Biochemist: The target is the sublancin immunity protein SunI-like PH domain-containing protein from an unclassified Bacillus.

Target sequence: MTVEIMDNEDFIILKWQLSHIEIPKNDILSIKQDDTYAGDPSATVRLGFPYASTDRLLIETRHDKYLVFTNESPKFLRILQTEVK

Starting nanobody: EVQLVESGGGLVEAGGSLRLSCVASGLTLSDYNMAWFRQVPGQEREFVSHIWWKYDITYYADSVKGRFTISRDNAKNAMYLQMNELKPDDTAVYYCAAISNNVILRKNSDGYDFWGQGTQVTVSS

In silico complex, binder last:
């Protein structure tokens, strides 16, 4: 049971349980790894479970701060490299 | 002591090319993530490009995509910005910057730990 990370052209799509979140790639201001077990408490949206994941991605956008517990950080970051089109 | 030193700036006609270099001393590029910013007098520093050395992940501002290419040379502890199809709007002082390796991408200039002194790029029409 993990957060699903997908790409829809100009968006990053995050699915977790019943949540379906689309983040415009251009709204992303920063991405960093959080080294704490529970992650930054200031995150406005939290996806996934900490005990089953190796990474905590803190994604800051114009509107929200997302904390994503994941084992798939390289996949997420490679989606951002899709710059043409 | 940490130093970032830019070079390769100059005057070039529109449509031309320049290659900027950023050579680091006192830090190893794999311990930091690196970016290029540019600044026109009276404006804030504008994000140009970012490279996360660990996974070879790069990111570009929309205004430079397809024209600029960031690259690295680990043996020389250096990064580069190849700038092609230059436009007058690319005229600025270009800075390289380094940030903690847990910061994968940061488009705002605040929060970068180290900055070079900049190299002037002037594109004439």
């Amino acid at each position: 049971m993990t957060v699903e990370i997908m790409d829809n052209e100009d968006f990053i799509i995050l699915k977790w349980q019943l949540s379906h979140i689309e983040i415009p790639k251009n709204d992303i201001l920063s991405i960093k790894q959080d080294d704490t077990y529970a992650g930054d408490p200031s995150a406005t949206v939290r996806l996934g479970f900490p005990y089953a994941s190796t990474d905590r991605l803190l994604i800051e956008t114009r509107h929200d701060k997302y904390l994503v517990f994941t084992n798939e950080s390289p996949k997420f970051l490679r989606i951002l490299q899709t710059e043409v089109k | 002591e940490v130093q970032l030193v830019e070079s390769g700036g100059g005057l070039v006609e529109a449509g031309g090319s320049l290659r900027l270099s950023c050579v680091a001393s006192g830090l190893t590029l794999s311990d930091y993530n690196m970016a290029w910013f540019r600044q026109v007098p009276g404006q804030e520093r504008e994000f140009v490009s970012h490279i996360w050395w660990k996974y070879d992940i790069t990111y570009y501002a929309d205004s430079v995509k397809g024209r600029f290419t960031i690259s690295r040379d680990n043996a020389k502890n250096a990064m580069y910005l190849q700038m092609n199809e230059l436009k007058p709007d690319d005229t600025a002082v270009y800075y390289c910057a380094a940030i903690s390796n847990n910061v994968i991408l940061r488009k705002n200039s605040d929060g970068y730990d180290f900055w070079g002194q900049g190299t002037q790029v002037t594109v004439s029409s």

Structural biologist: Every structure and binding outcome here is a computer prediction, not a measurement.

Biochemist: Numbering each chain sequentially, the first round is T58I, in CDR2. Does this variant bind more tightly than the starting nanobody?

Structural biologist: No, about as tightly, by prediction. Thr58 only grazes the target's Gln81, whereas Ile58 touches Val84 and hydrogen-bonds through its backbone to Thr82. Those contacts bring no evident benefit, so the starting design remains the current lead.

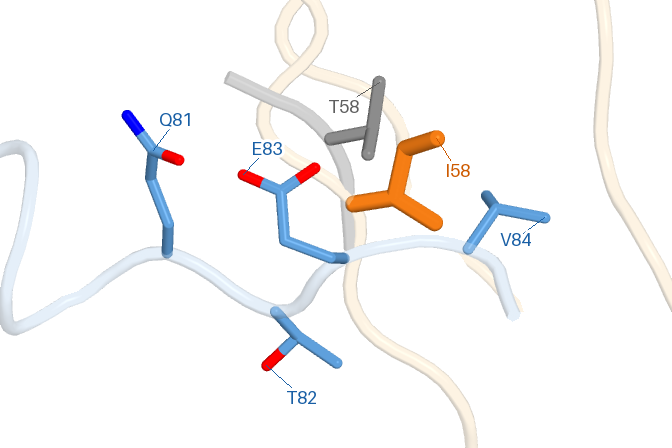
T58I near target Gln81, Thr82 and Val84, with the old side chain gray, the new one orange and target residues blue. Only one of the repeated predictions is pictured each time, with dashes for its possible hydrogen bonds; the text follows the consensus of the predictions, so the two can differ.

Biochemist: What does I57F/T58H, both in CDR2, do to binding?

Structural biologist: It strengthens predicted binding, and the pair becomes the current lead. Ile57 lies against the target's Leu77 and Gln81; Phe57 keeps both and also reaches Leu80. His58 adds a hydrogen bond from its backbone to Gln81. A broad ring plausibly suits those helical leucines, but I can't divide the credit between the substitutions.

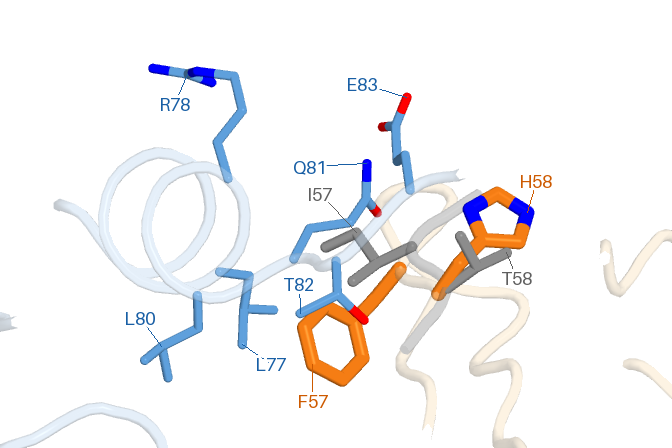
I57F/T58H beside target Leu77, Leu80, Gln81 and Thr82.

Biochemist: How would you classify N33S, in CDR1: affinity-enhancing, affinity-reducing or neutral?

Structural biologist: Affinity-enhancing in the model, so it is carried forward. Neither Asn33 nor Ser33 of the nanobody makes lasting contact with the target, so the contacts don't explain the gain.

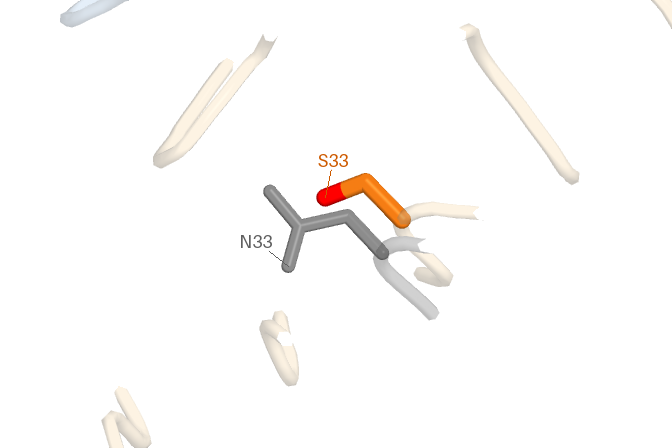
N33S, with no target residue close enough to be drawn.

Biochemist: In which direction does L105S, in CDR3, push binding?

Structural biologist: Sharply downward, the prediction says, and Leu105 stays. Both residues pair backbone to backbone with the target's Ile31, but only leucine also nestles against it. Elsewhere, the nanobody's Phe57 and Tyr59 lose target Leu80, Tyr59 moves to Gln81, and Asn102 loses a hydrogen bond to Gln33. I infer that a small polar side chain leaves this hydrophobic spot underfilled.

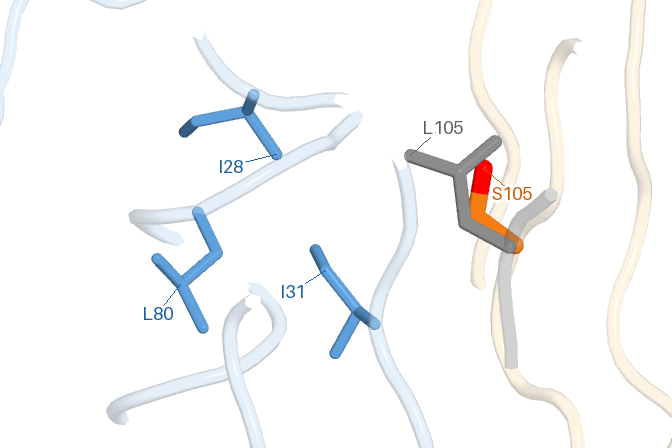
L105S near target Ile28, Ile31 and Leu80.

Biochemist: Does the S109P variant, also changed in CDR3, bind more tightly than the current lead?

Structural biologist: No, it is predicted to bind about as tightly. Neither serine nor proline holds a contact with the target here. The loop seems to tolerate proline's rigidity without profiting from it, and Ser109 stays.

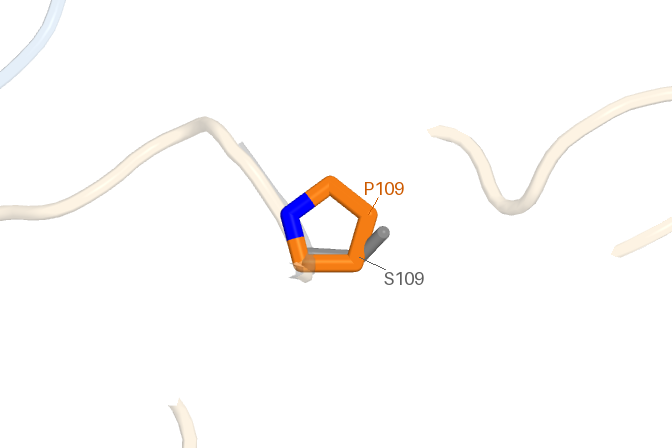
S109P, with no target residue within drawing range.

Biochemist: What does W52F do, in CDR2?

Structural biologist: Nothing notable; computed binding holds steady, and we keep Trp52. Tryptophan rests against the target's Gln33 and Leu77, while the smaller phenylalanine just brushes Gln33. The nanobody's Ile104 also loses target Lys32. However, its Tyr55 gains a hydrogen bond to Gln33 and contact with Ser73, which may compensate.

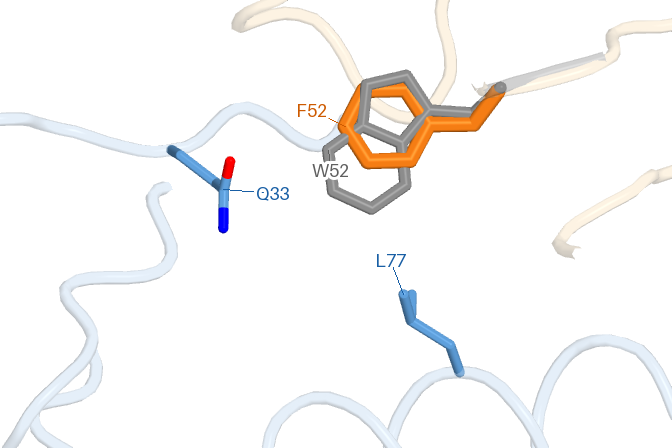
W52F beside target Gln33 and Leu77.

Biochemist: How would you classify L105M?

Structural biologist: As affinity-enhancing, by prediction, and it joins the current lead. Met105 keeps leucine's backbone pairing and side-chain contact with the target's Ile31. The differences lie elsewhere: the nanobody's His58 and Tyr60 gain backbone hydrogen bonds to target Thr82, and Tyr59 trades Leu80 for Gln81. Perhaps flexible methionine supplies the hydrophobic bulk that serine lacks while letting CDR2 settle against the target's C-terminal tail.

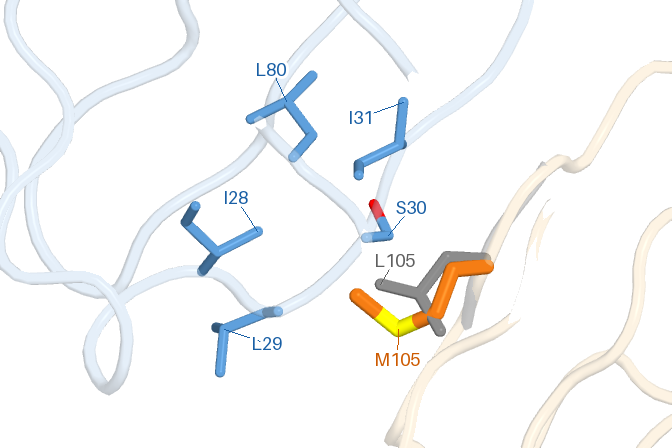
L105M among target Ile28, Leu29, Ser30, Ile31 and Leu80.

Biochemist: Which way does Y59V/V103I, spanning CDR2 and CDR3, push binding?

Structural biologist: Downward in the model, so neither is kept. Tyr59 leans on the target's Gln81, which the shorter valine hardly reaches. Ile103 makes firmer contact with target Lys32 than Val103 does, and Met105 picks up Leu29 and Ser30. But His58 loses its backbone pairing with Thr82, and Tyr60 no longer lies against that residue. A looser hold on the tail may outweigh the gains, though neither substitution is tested alone.

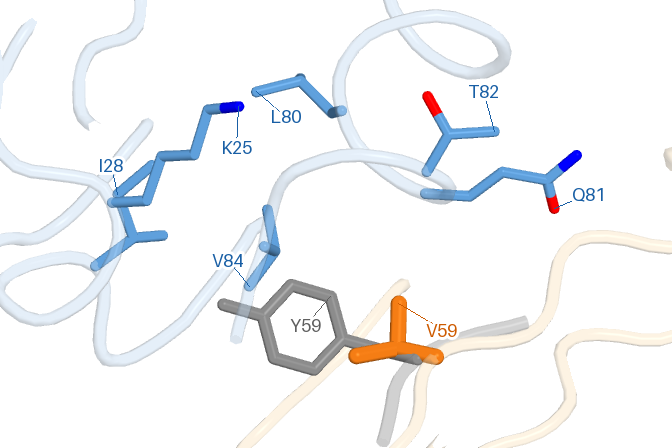
Y59V near target Leu80, Gln81, Thr82 and Val84.

Biochemist: Does F57W/K107W, again in CDR2 and CDR3, bind more tightly than the current lead?

Structural biologist: No, far less tightly, as predicted, and it is dropped. Trp57 loses phenylalanine's contact with the target's Leu80. Trp107 spreads onto target Ser30, Ile31 and Val84, but lacks the hydrogen bond Lys107 makes to the Ile28 backbone. The nanobody shifts position: its Arg106 gains a salt bridge to target Glu60, while Trp52 and Tyr55 leave Leu77, and Tyr55 also leaves Pro74. The added bulk may be unseating it, but I can't say which tryptophan is responsible.

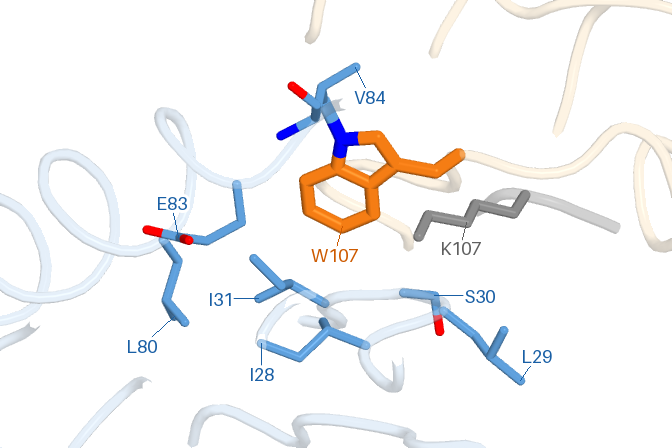
K107W near target Ile28, Leu29, Ser30, Ile31 and Val84.

Biochemist: What does M105L/K107P do to binding?

Structural biologist: It greatly weakens predicted binding, so the current lead stands. Leu105 holds the target's Ile31 as methionine does. Lys107 pairs with the backbone of target Leu29 and bonds to Ile28, whereas proline, which has no backbone NH to donate, only skims them. The nanobody's Asn108 finds a bond to Leu29, but His58 and Tyr60 lose theirs to Thr82. Proline probably disrupts the pairing, although returning to leucine also undoes an earlier gain.

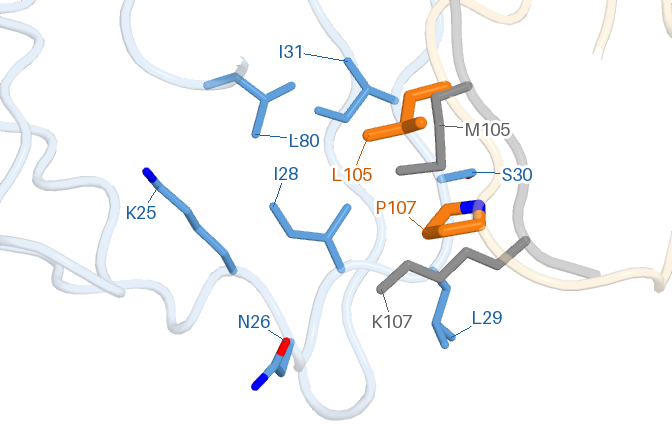
M105L/K107P beside target Ile28, Leu29, Ile31 and Leu80.

Biochemist: How would you classify K107M by itself?

Structural biologist: Affinity-reducing in the prediction, and Lys107 stays. Methionine preserves the backbone pairing and contact with the target's Leu29, but loses both the contact and the hydrogen bond with Ile28. The nanobody's bonds to Thr82 go too, as does Tyr59's contact with Gln81. Methionine is about as long as lysine, which suggests that the amino group matters.

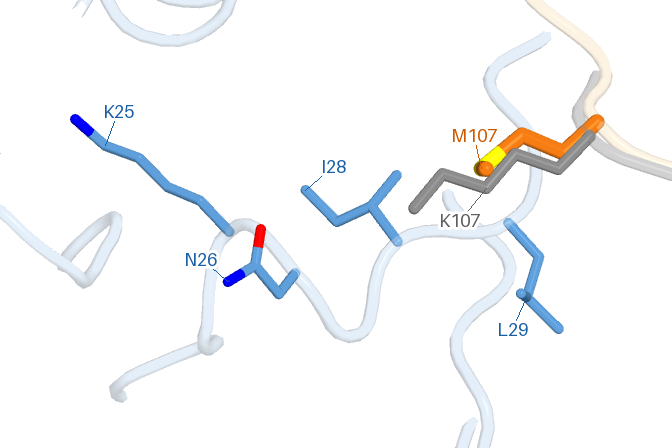
K107M near target Lys25, Asn26, Ile28 and Leu29.

Biochemist: In which direction does I104T, in CDR3, push binding?

Structural biologist: Steeply downward, by computation, so it is discarded. Ile104 pairs with the backbone of the target's Ile31, and its side chain spans Ile31, Lys32, Gln33 and Leu77, linking strand to helix. Threonine keeps the pairing and adds a hydrogen bond to the Ile31 backbone, but of that packing only Leu77 survives. Phe57 also loses Leu80, and the bonds to Thr82 disappear. An extra polar bond apparently cannot replace hydrophobic filling here.

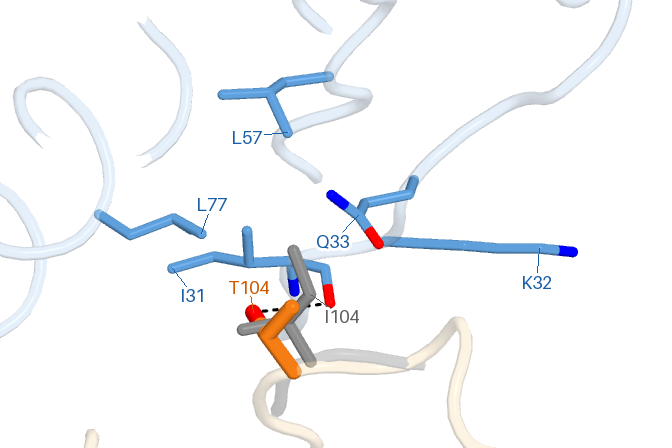
I104T among target Ile31, Lys32, Gln33, Leu57 and Leu77.

Biochemist: Does the F57N variant bind more tightly than the current lead?

Structural biologist: No, less tightly in the model, and we keep Phe57. Asparagine hydrogen-bonds to the target's Gln81 and the Leu77 backbone, but gives up the ring's nonpolar contact with Leu77 and Leu80. His58 and Tyr60 again let go of Thr82. This face of the helix seems to prefer being covered by a hydrophobic group.

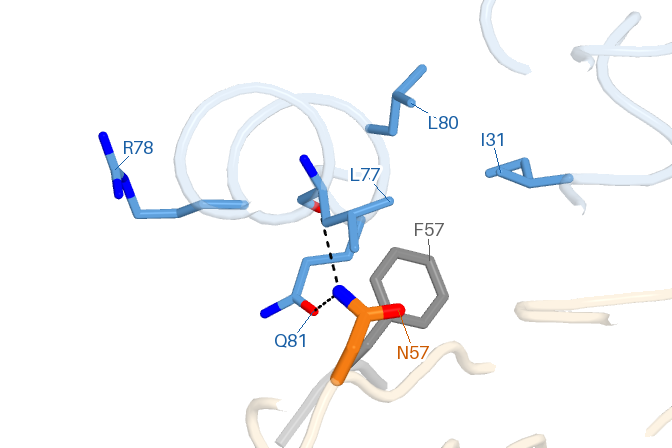
F57N beside target Leu77, Leu80 and Gln81.

Biochemist: What does N102Y do, in CDR3?

Structural biologist: Nothing notable; predicted binding is about level, and Asn102 stays. Both residues pair with the backbone of the target's Gln33, and tyrosine additionally lies along Lys32. This position probably contributes mainly through its backbone.

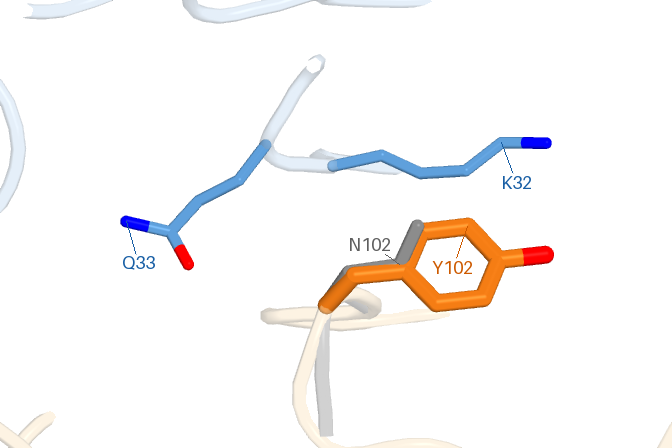
N102Y beside target Lys32 and Gln33.

Biochemist: How would you classify K107L?

Structural biologist: Affinity-reducing, according to the model, so the current lead is unchanged. Like methionine, leucine keeps the target's Leu29 and loses Ile28. The nanobody's Tyr59 and Met105 gain contact with target Leu80, but His58 loses its pairing with Thr82 and framework Asp62 its bond to Asn26. Again I suspect the missing amino group, since leucine's side chain cannot donate a hydrogen bond.

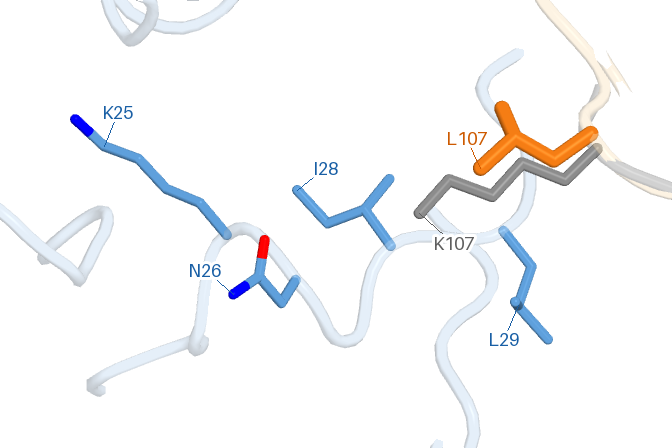
K107L near target Lys25, Asn26, Ile28 and Leu29.

Biochemist: Which way does D56S, in CDR2, push binding?

Structural biologist: Nowhere; the prediction stays put, and Asp56 is retained. Aspartate and serine each make only glancing contact with the target's Gln81, so the negative charge seems to matter little.

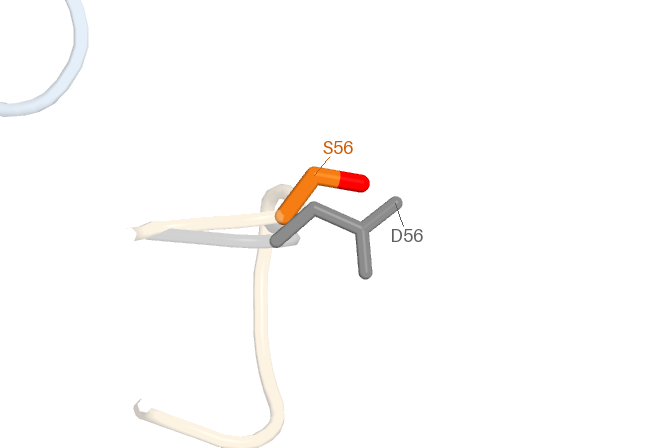
D56S, with no target residue near enough to appear.

Biochemist: Which design is best overall?

Structural biologist: The one carrying N33S/I57F/T58H/L105M. It is predicted to bind far better than the starting nanobody, with a confidently modelled interface.

Final sequence: EVQLVESGGGLVEAGGSLRLSCVASGLTLSDYSMAWFRQVPGQEREFVSHIWWKYDFHYYADSVKGRFTISRDNAKNAMYLQMNELKPDDTAVYYCAAISNNVIMRKNSDGYDFWGQGTQVTVSS

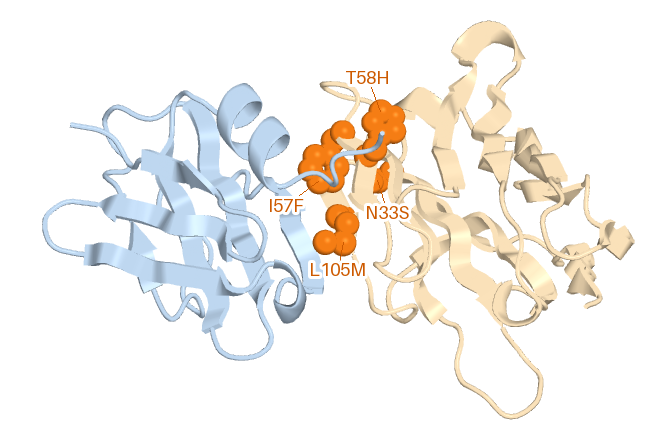
The final complex, with the target pale blue, the nanobody pale orange and side chains that differ from the start as orange spheres.

Biochemist: So what does this target want from a binder?

Structural biologist: The predictions favor a CDR3 that pairs with the target's backbone at Leu29, Ile31 and Gln33. Along that loop, they favor hydrophobic isoleucine at 104, methionine over leucine at 105, and lysine at 107 to hydrogen-bond with target Ile28.

In CDR2, they favor phenylalanine at 57, covering the target's Leu77, Leu80 and Gln81, with aromatic residues at 52 and 55 alongside. His58 and framework Tyr60 hold target Thr82 through their backbones, a grip that often loosens in variants predicted to be weaker. Ser33 in the nanobody helps for no visible reason, while positions 52, 56, 102 and 109 tolerate the substitutions tried.

The predictions argue against small polar residues at 57, 104 or 105, even where they add hydrogen bonds, and against nonpolar replacements for Lys107. Tryptophan at 57 or 107, proline at 107 and valine at 59 also look best avoided, though each appears only alongside another substitution.